# Changes to a minibinder against Slr6045

The target was the Slr6045 protein from Cyanophyceae.

Target sequence: MLLTSMDQNEWVIFAELQRSDFELIVSILSDHFPRLEWGSQCDDWIWIYRRDYKLEIDSFSSMELEVKAQRKAYGLAQEVLSLLPPSVFIDVFECPKLDFTR

Starting binder: GYEVRLPKGNYDVIIREEVKDGKDVLLIKFVDVNTYNSISIIYDIDTKEILMVASYDAKENKPEVIYKK

Predicted complex (target, then binder):
């Protein structure tokens, strides 16, 4: 389709996940991705690194978890979403939403 | 008790009840509408005490715990 006409450096939100499932999500993703950091304080966050790409799953701008990355990291984002059980998803956005915090 | 200081600004306030570490808490978040920096608080409903306060610097993508009981 016309995805290549969009600014590939824009940060977008691919999905919203249940915050109550944070520990499960960390467990699944840390078993798969070798370059992963996470924290669970007031907010919950997971940062996944691959070459020049970063994917973030965090609660900084929501009370749930948002899956965020630049558009160019679409493949990484889809890989992350494919690993998670259906029960953790609140929504998956076919047209990713612009992350206004970036 | 610990006093939370908010920098001057306009904030969206988000509050949710949750069970965290076996405690009934309020998760309270103040998000600056211009910078998206935030202050988050875990407040124990039963003891009426602040358990934790953290800040988030959106520009630096940097979370930081600033108080823990």
């Amino acid at each position: 389709m016309l995805l290549t006409s969009m600014d590939q450096n824009e940060w977008v939100i691919f999905a919203e996940l249940q915050r109550s499932d944070f520990e499960l999500i960390v467990s699944i993703l840390s078993d798969h991705f070798p370059r992963l950091e996470w924290g669970s304080q007031c907010d919950d966050w997971i940062w996944i690194y691959r070459r020049d790409y970063k994917l973030e799953i965090d609660s900084f701008s929501s009370m749930e978890l948002e899956v965020k990355a630049q558009r160019k990291a679409y493949g990484l984002a889809q890989e992350v979403l494919s690993l998670l059980p259906p029960s953790v998803f609140i929504d998956v956005f076919e047209c990713p939403k612009l992350d206004f915090t970036r | 008790g610990y006093e939370v200081r908010l920098p001057k600004g306009n904030y969206d306030v988000i509050i949710r009840e949750e069970v965290k570490d076996g405690k009934d808490v309020l998760l309270i978040k103040f998000v600056d509408v211009n910078t998206y920096n935030s202050i988050s608080i875990i407040y124990d409903i039963d003891t009426k005490e602040i358990l934790m306060v953290a800040s988030y610097d959106a520009k630096e993508n940097k979370p930081e715990v600033i108080y823990k009981k």

Every structure and outcome here was a computed prediction, not a laboratory measurement.

## Variant 1

Introduced into the binder's third strand, serine 38 to glutamate was a predicted setback for binding. Ser38 had only grazed the target's Phe60, and the variant could not be placed reliably. A longer, charged side chain may have fitted poorly beside that aromatic ring.

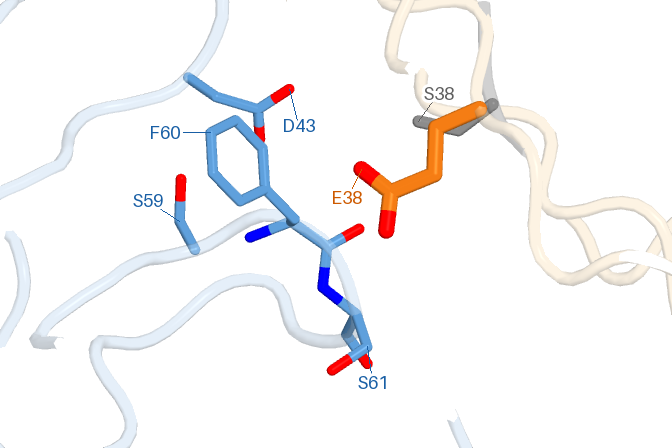
Serine 38 to glutamate, overlaid on the earlier pose near target Asp43, Ser59, Phe60 and Ser61, with the old side chain gray, the new one orange and target residues blue. The close-ups each come from a single predicted structure, whose polar contacts are dashed; only those that persist from model to model count as bonds in the text.

## Variant 2

With arginine 16 to methionine, the binder was predicted to bind about as before. In the first strand, Arg16 had lain against target Met63, hydrogen-bonded to its backbone and formed a salt bridge with Glu64. Methionine kept only the packing, suggesting that the polar contacts were dispensable. The change was not kept.

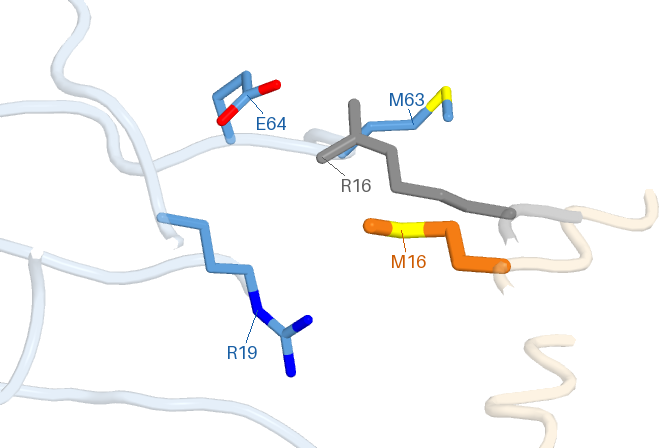
Arginine 16 to methionine, with target Arg19, Met63 and Glu64.

## Variant 3

Once isoleucine 15 to valine was made, modelled binding stayed about the same. Both side chains merely brushed target Met63 from the first strand. Binder Asn61 gained a contact with target Arg102 without evident benefit, and the starting design remained the best so far.

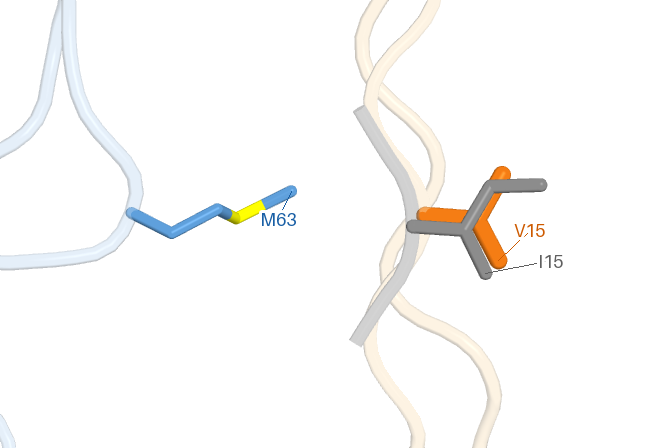
Isoleucine 15 to valine, with target Met63.

## Variant 4

The model estimated that lysine 29 to asparagine greatly diminished binding. From the second strand, Lys29 had formed a salt bridge with target Asp43 and hydrogen bonds to the backbone of Ser59, Phe60 and Ser62, despite the like charge of target Arg19 nearby. The variant had no dependable pose. Short, neutral asparagine probably could not reach or replace that network.

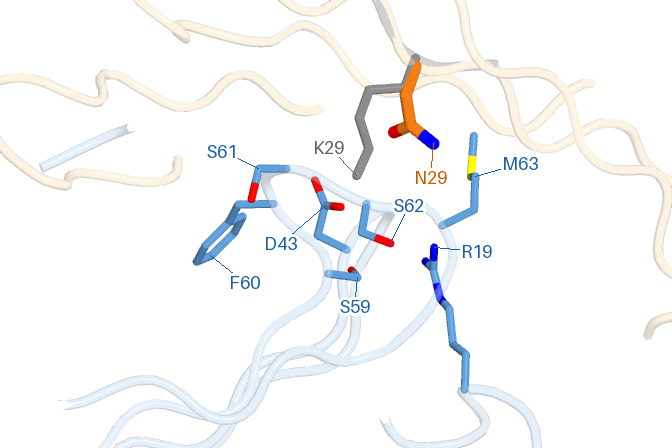
Lysine 29 to asparagine, overlaid on the earlier pose near target Arg19, Asp43 and the Ser59 to Met63 loop.

## Variant 5

Introduced together, lysine 29 to arginine and tyrosine 56 to phenylalanine were a predicted setback, and the binder's placement became uncertain. Arginine preserved the charge, but its broad, flat tip may not have suited the backbone oxygens around the lysine. Tyr56, in the fourth strand, had rested on target Phe60, and its lost hydroxyl could also have mattered.

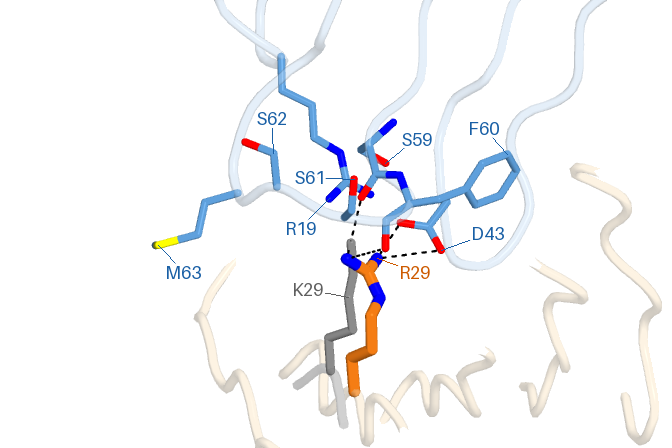
Lysine 29 to arginine, with target Arg19, Asp43 and the Ser59 to Met63 loop.

## Variant 6

With lysine 20 to arginine and asparagine 61 to glycine, the binder was expected to bind more readily. In the first strand, Lys20 had scarcely met the target, whereas arginine hydrogen-bonded to the backbone of Gln41 and Cys42, although close to target Arg19. In the fifth strand, glycine gave up Asn61's packing on target Trp47 and hydrogen bond to Glu56. Binder Glu18 also gained a salt bridge with target Arg19.

The new bonds offered a plausible explanation, but neither change was tested alone. Both were carried forward in the best design so far.

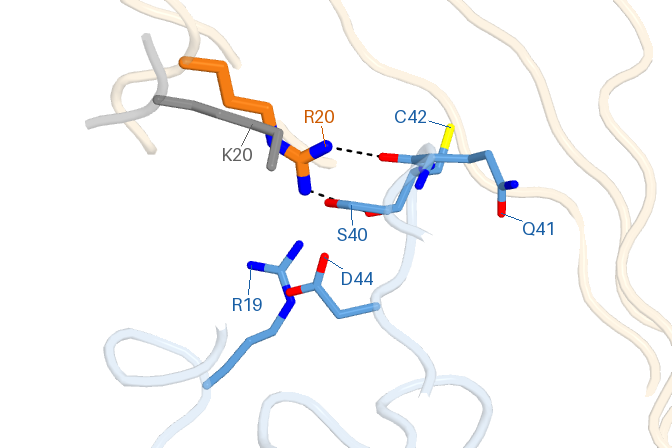
Lysine 20 to arginine, with target Arg19, Ser40, Gln41, Cys42 and Asp44.

## Variant 7

Once arginine 16 to glutamate and tyrosine 56 to alanine were made, the binder was predicted to bind more loosely than the best design so far. No reliable pose emerged. Alanine removed the ring that had covered target Phe60, while glutamate put a negative charge near target Met63 and Glu64. Either could have been responsible.

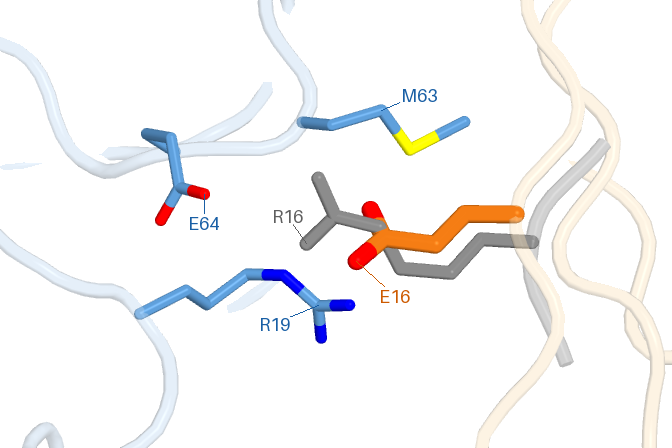
Arginine 16 to glutamate, with target Arg19, Met63 and Glu64.

## Variant 8

The model estimated that arginine 20 to glutamate with glycine 61 to lysine sharply diminished binding, leaving the pose unresolved. Glutamate could not donate the hydrogen bonds that Arg20 had made to target Gln41 and Cys42. Lysine added bulk and positive charge where Gly61 had skimmed target Trp47 and Arg102. Their effects could not be separated.

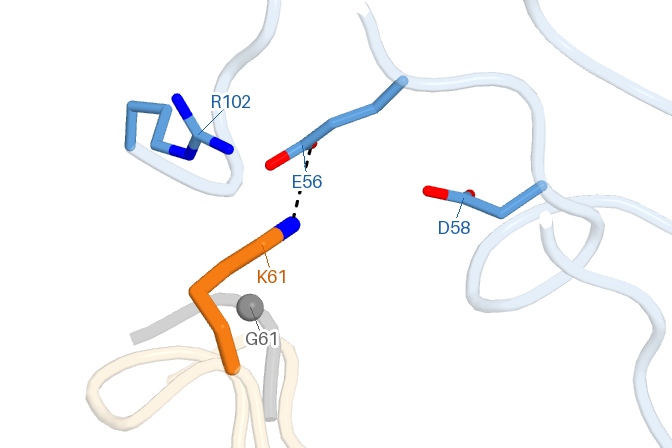
Glycine 61 to lysine, with target Glu56, Asp58 and Arg102.

## Variant 9

Introduced into a binder loop, isoleucine 14 to proline was a predicted improvement for binding. Proline packed against target Met63 as isoleucine had, and binder Tyr36 picked up a contact with target Phe100. The ring may have steadied the loop, though the contacts did not establish this. This variant became the best design so far.

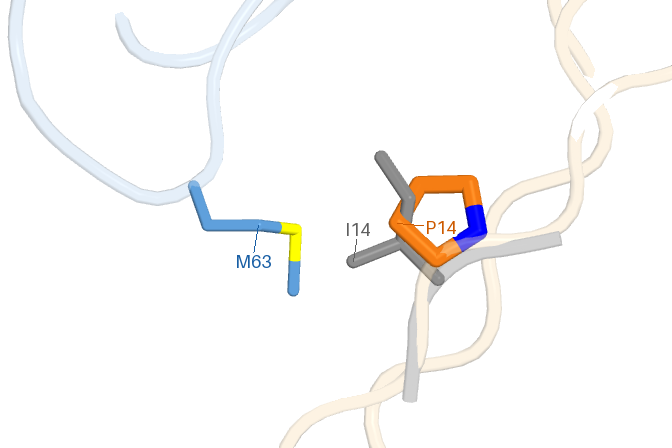
Isoleucine 14 to proline, with target Met63.

## Variant 10

With valine 65 to tryptophan, the binder was expected to bind much as before. Both fifth-strand side chains leaned on target Gln41. Binder Ala54 and Pro63 gained packing on that glutamine, but Met52 lost its own and Arg20 lost a hydrogen bond there. The larger ring seemed to trade contacts, and valine was retained.

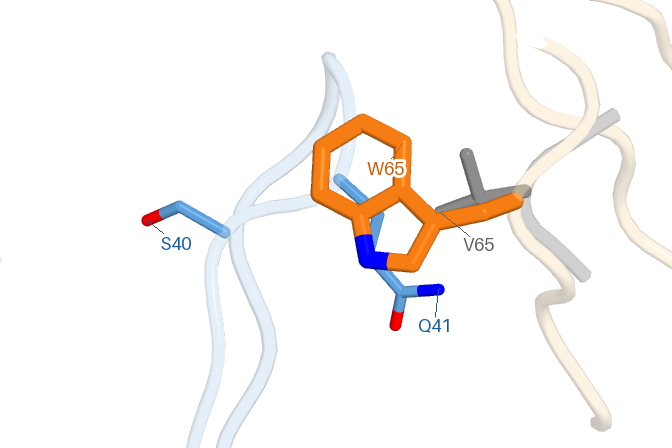
Valine 65 to tryptophan, with target Ser40 and Gln41.

## Variant 11

Once serine 38 to alanine was made, the binder was predicted to bind far more tightly. Alanine, like serine, only grazed target Phe60, but its neighbours engaged that loop more fully. Binder Lys29 packed on Ser62, Val31 packed on Ser61, and Tyr36 formed a backbone hydrogen bond with Ser61. Binder contacts with target Cys42 and Arg102, from Leu27 and Lys59 respectively, were lost.

Together with the glutamate result, this suggested that a small, nonpolar residue let the loop settle against the binder's sheet. The change was carried forward.

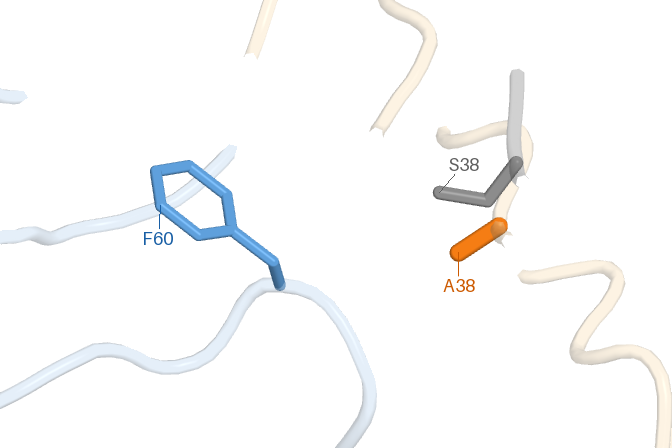
Serine 38 to alanine, with target Phe60.

## Variant 12

The model estimated that alanine 54 to lysine severely diminished binding relative to the best design so far. Ala54 had sat against target Cys42 from the fourth strand, and the variant found no trustworthy pose. That spot probably lacked room for a long, charged side chain.

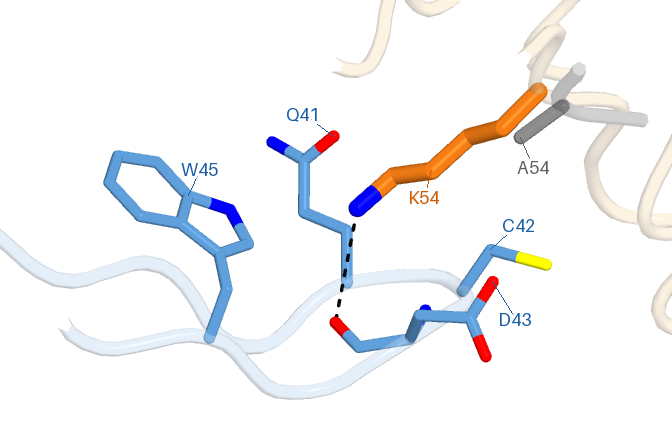
Alanine 54 to lysine, with target Gln41, Cys42, Asp43 and Trp45.

## Variant 13

Introduced as a pair, tyrosine 36 to valine and proline 63 to aspartate were a predicted setback. In the third strand, valine still touched target Thr101 but lost the tyrosine's packing and backbone bond with Ser61. In the fifth, aspartate kept target Phe60, lost Trp47 and came near the like-charged Asp43. Lost packing and repulsion may both have contributed.

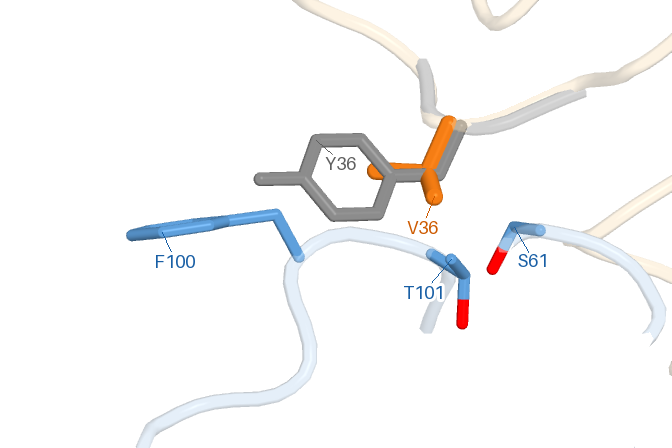
Tyrosine 36 to valine, with target Ser61, Phe100 and Thr101.

## Variant 14

With threonine 35 to leucine, the binder was expected to bind far less readily. This loop threonine had lightly touched target Thr101, and leucine made no consistent contact. Binder Tyr36 lost its hold on target Ser61, and Lys29 lost its bond to Phe60's backbone. Threonine may have shaped the turn that positioned Tyr36.

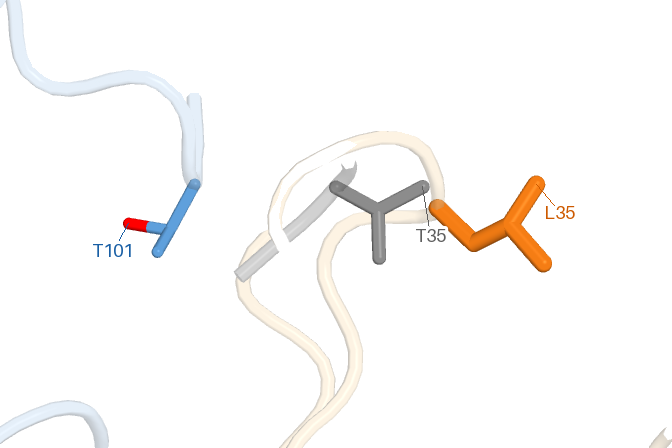
Threonine 35 to leucine, with target Thr101.

## Variant 15

Once proline 14 to methionine and leucine 27 to glutamate were made, predicted binding became much looser. Both positions still packed on target Met63. From the second strand, Glu27 formed a salt bridge with target Arg19 but sat near Asp43, while binder Glu18 lost its bridge to Arg19. Binder Lys29 also lost its Phe60 bond and Ser62 packing. The new charge may have disturbed this network, though losing proline could also have hurt.

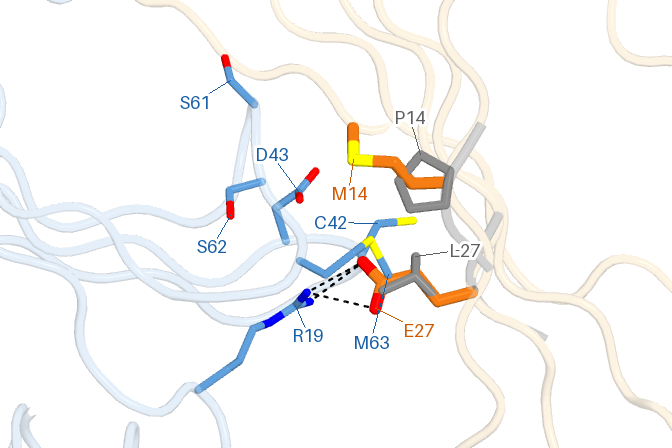
Leucine 27 to glutamate and proline 14 to methionine, with target Arg19, Cys42, Asp43, Ser61, Ser62 and Met63.

## Variant 16

The model estimated that proline 14 to glycine with tyrosine 36 to arginine left binding essentially unchanged. Glycine withdrew from most contact with target Met63. Arginine preserved the contacts with target Ser61 and Thr101 and added salt bridges to Glu66 and Asp99, although near Lys68. Binder Lys29 lost its bonds to Phe60 and Ser62. Gains and losses may have cancelled, and neither change was kept.

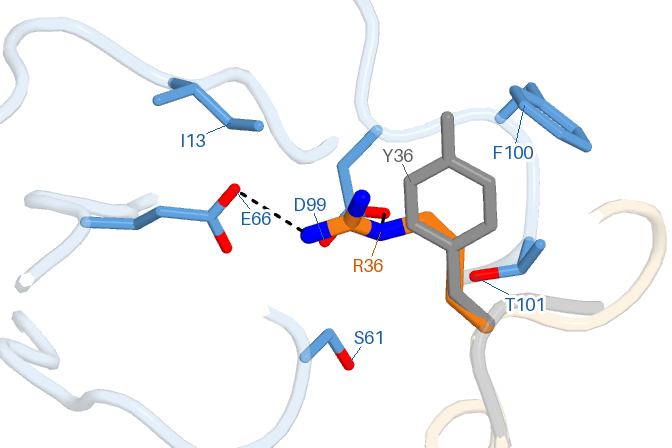
Tyrosine 36 to arginine, with target Ile13, Ser61, Glu66, Asp99, Phe100 and Thr101.

## What the predictions favored

The best design overall came from variant 11. It combined isoleucine 14 to proline, lysine 20 to arginine, serine 38 to alanine and asparagine 61 to glycine, and was predicted to bind far better than the start, with a confidently modelled interface.

Final binder: GYEVRLPKGNYDVPIREEVRDGKDVLLIKFVDVNTYNAISIIYDIDTKEILMVASYDAKEGKPEVIYKK

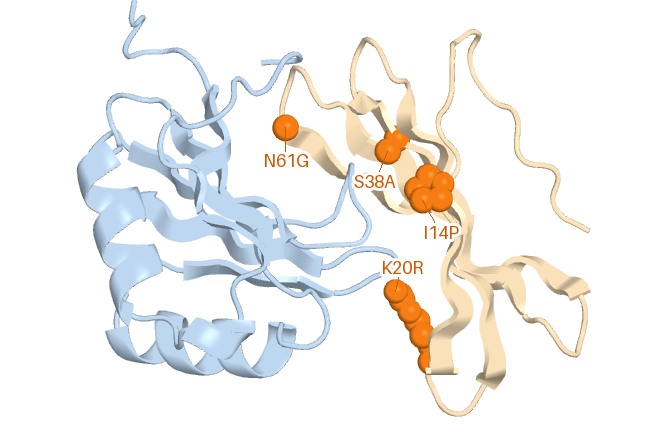
The whole final complex, with the target pale blue, the binder pale orange and side chains differing from the start as orange spheres.

The predictions favored a binder sheet fitted closely to the target's Gln41 to Asp43 and Ser59 to Met63 loops. Binder Lys29 linked the two, pairing with Asp43 and bonding to exposed backbone. Binder Arg20 donated further backbone bonds at Gln41 and Cys42, though its benefit was seen only alongside Gly61.

Around these, the favored design placed binder Pro14 and Leu27 on target Met63, Tyr56 and Pro63 on Phe60, and Ile42, Met52 and Ala54 on Cys42. Small, nonpolar alanine suited positions 38 and 54. Position 36 seemed to need a large side chain against target Ser61 and Thr101, supported by binder Thr35. Positions 15, 16 and 65 tolerated some substitution.

The predictions argued against replacing Lys29 or Thr35 and against long, charged residues at 38 or 54. Less certainly, since they appeared only in paired changes, acidic residues at 16, 20, 27 or 63 and replacements for Tyr56 were also disfavored.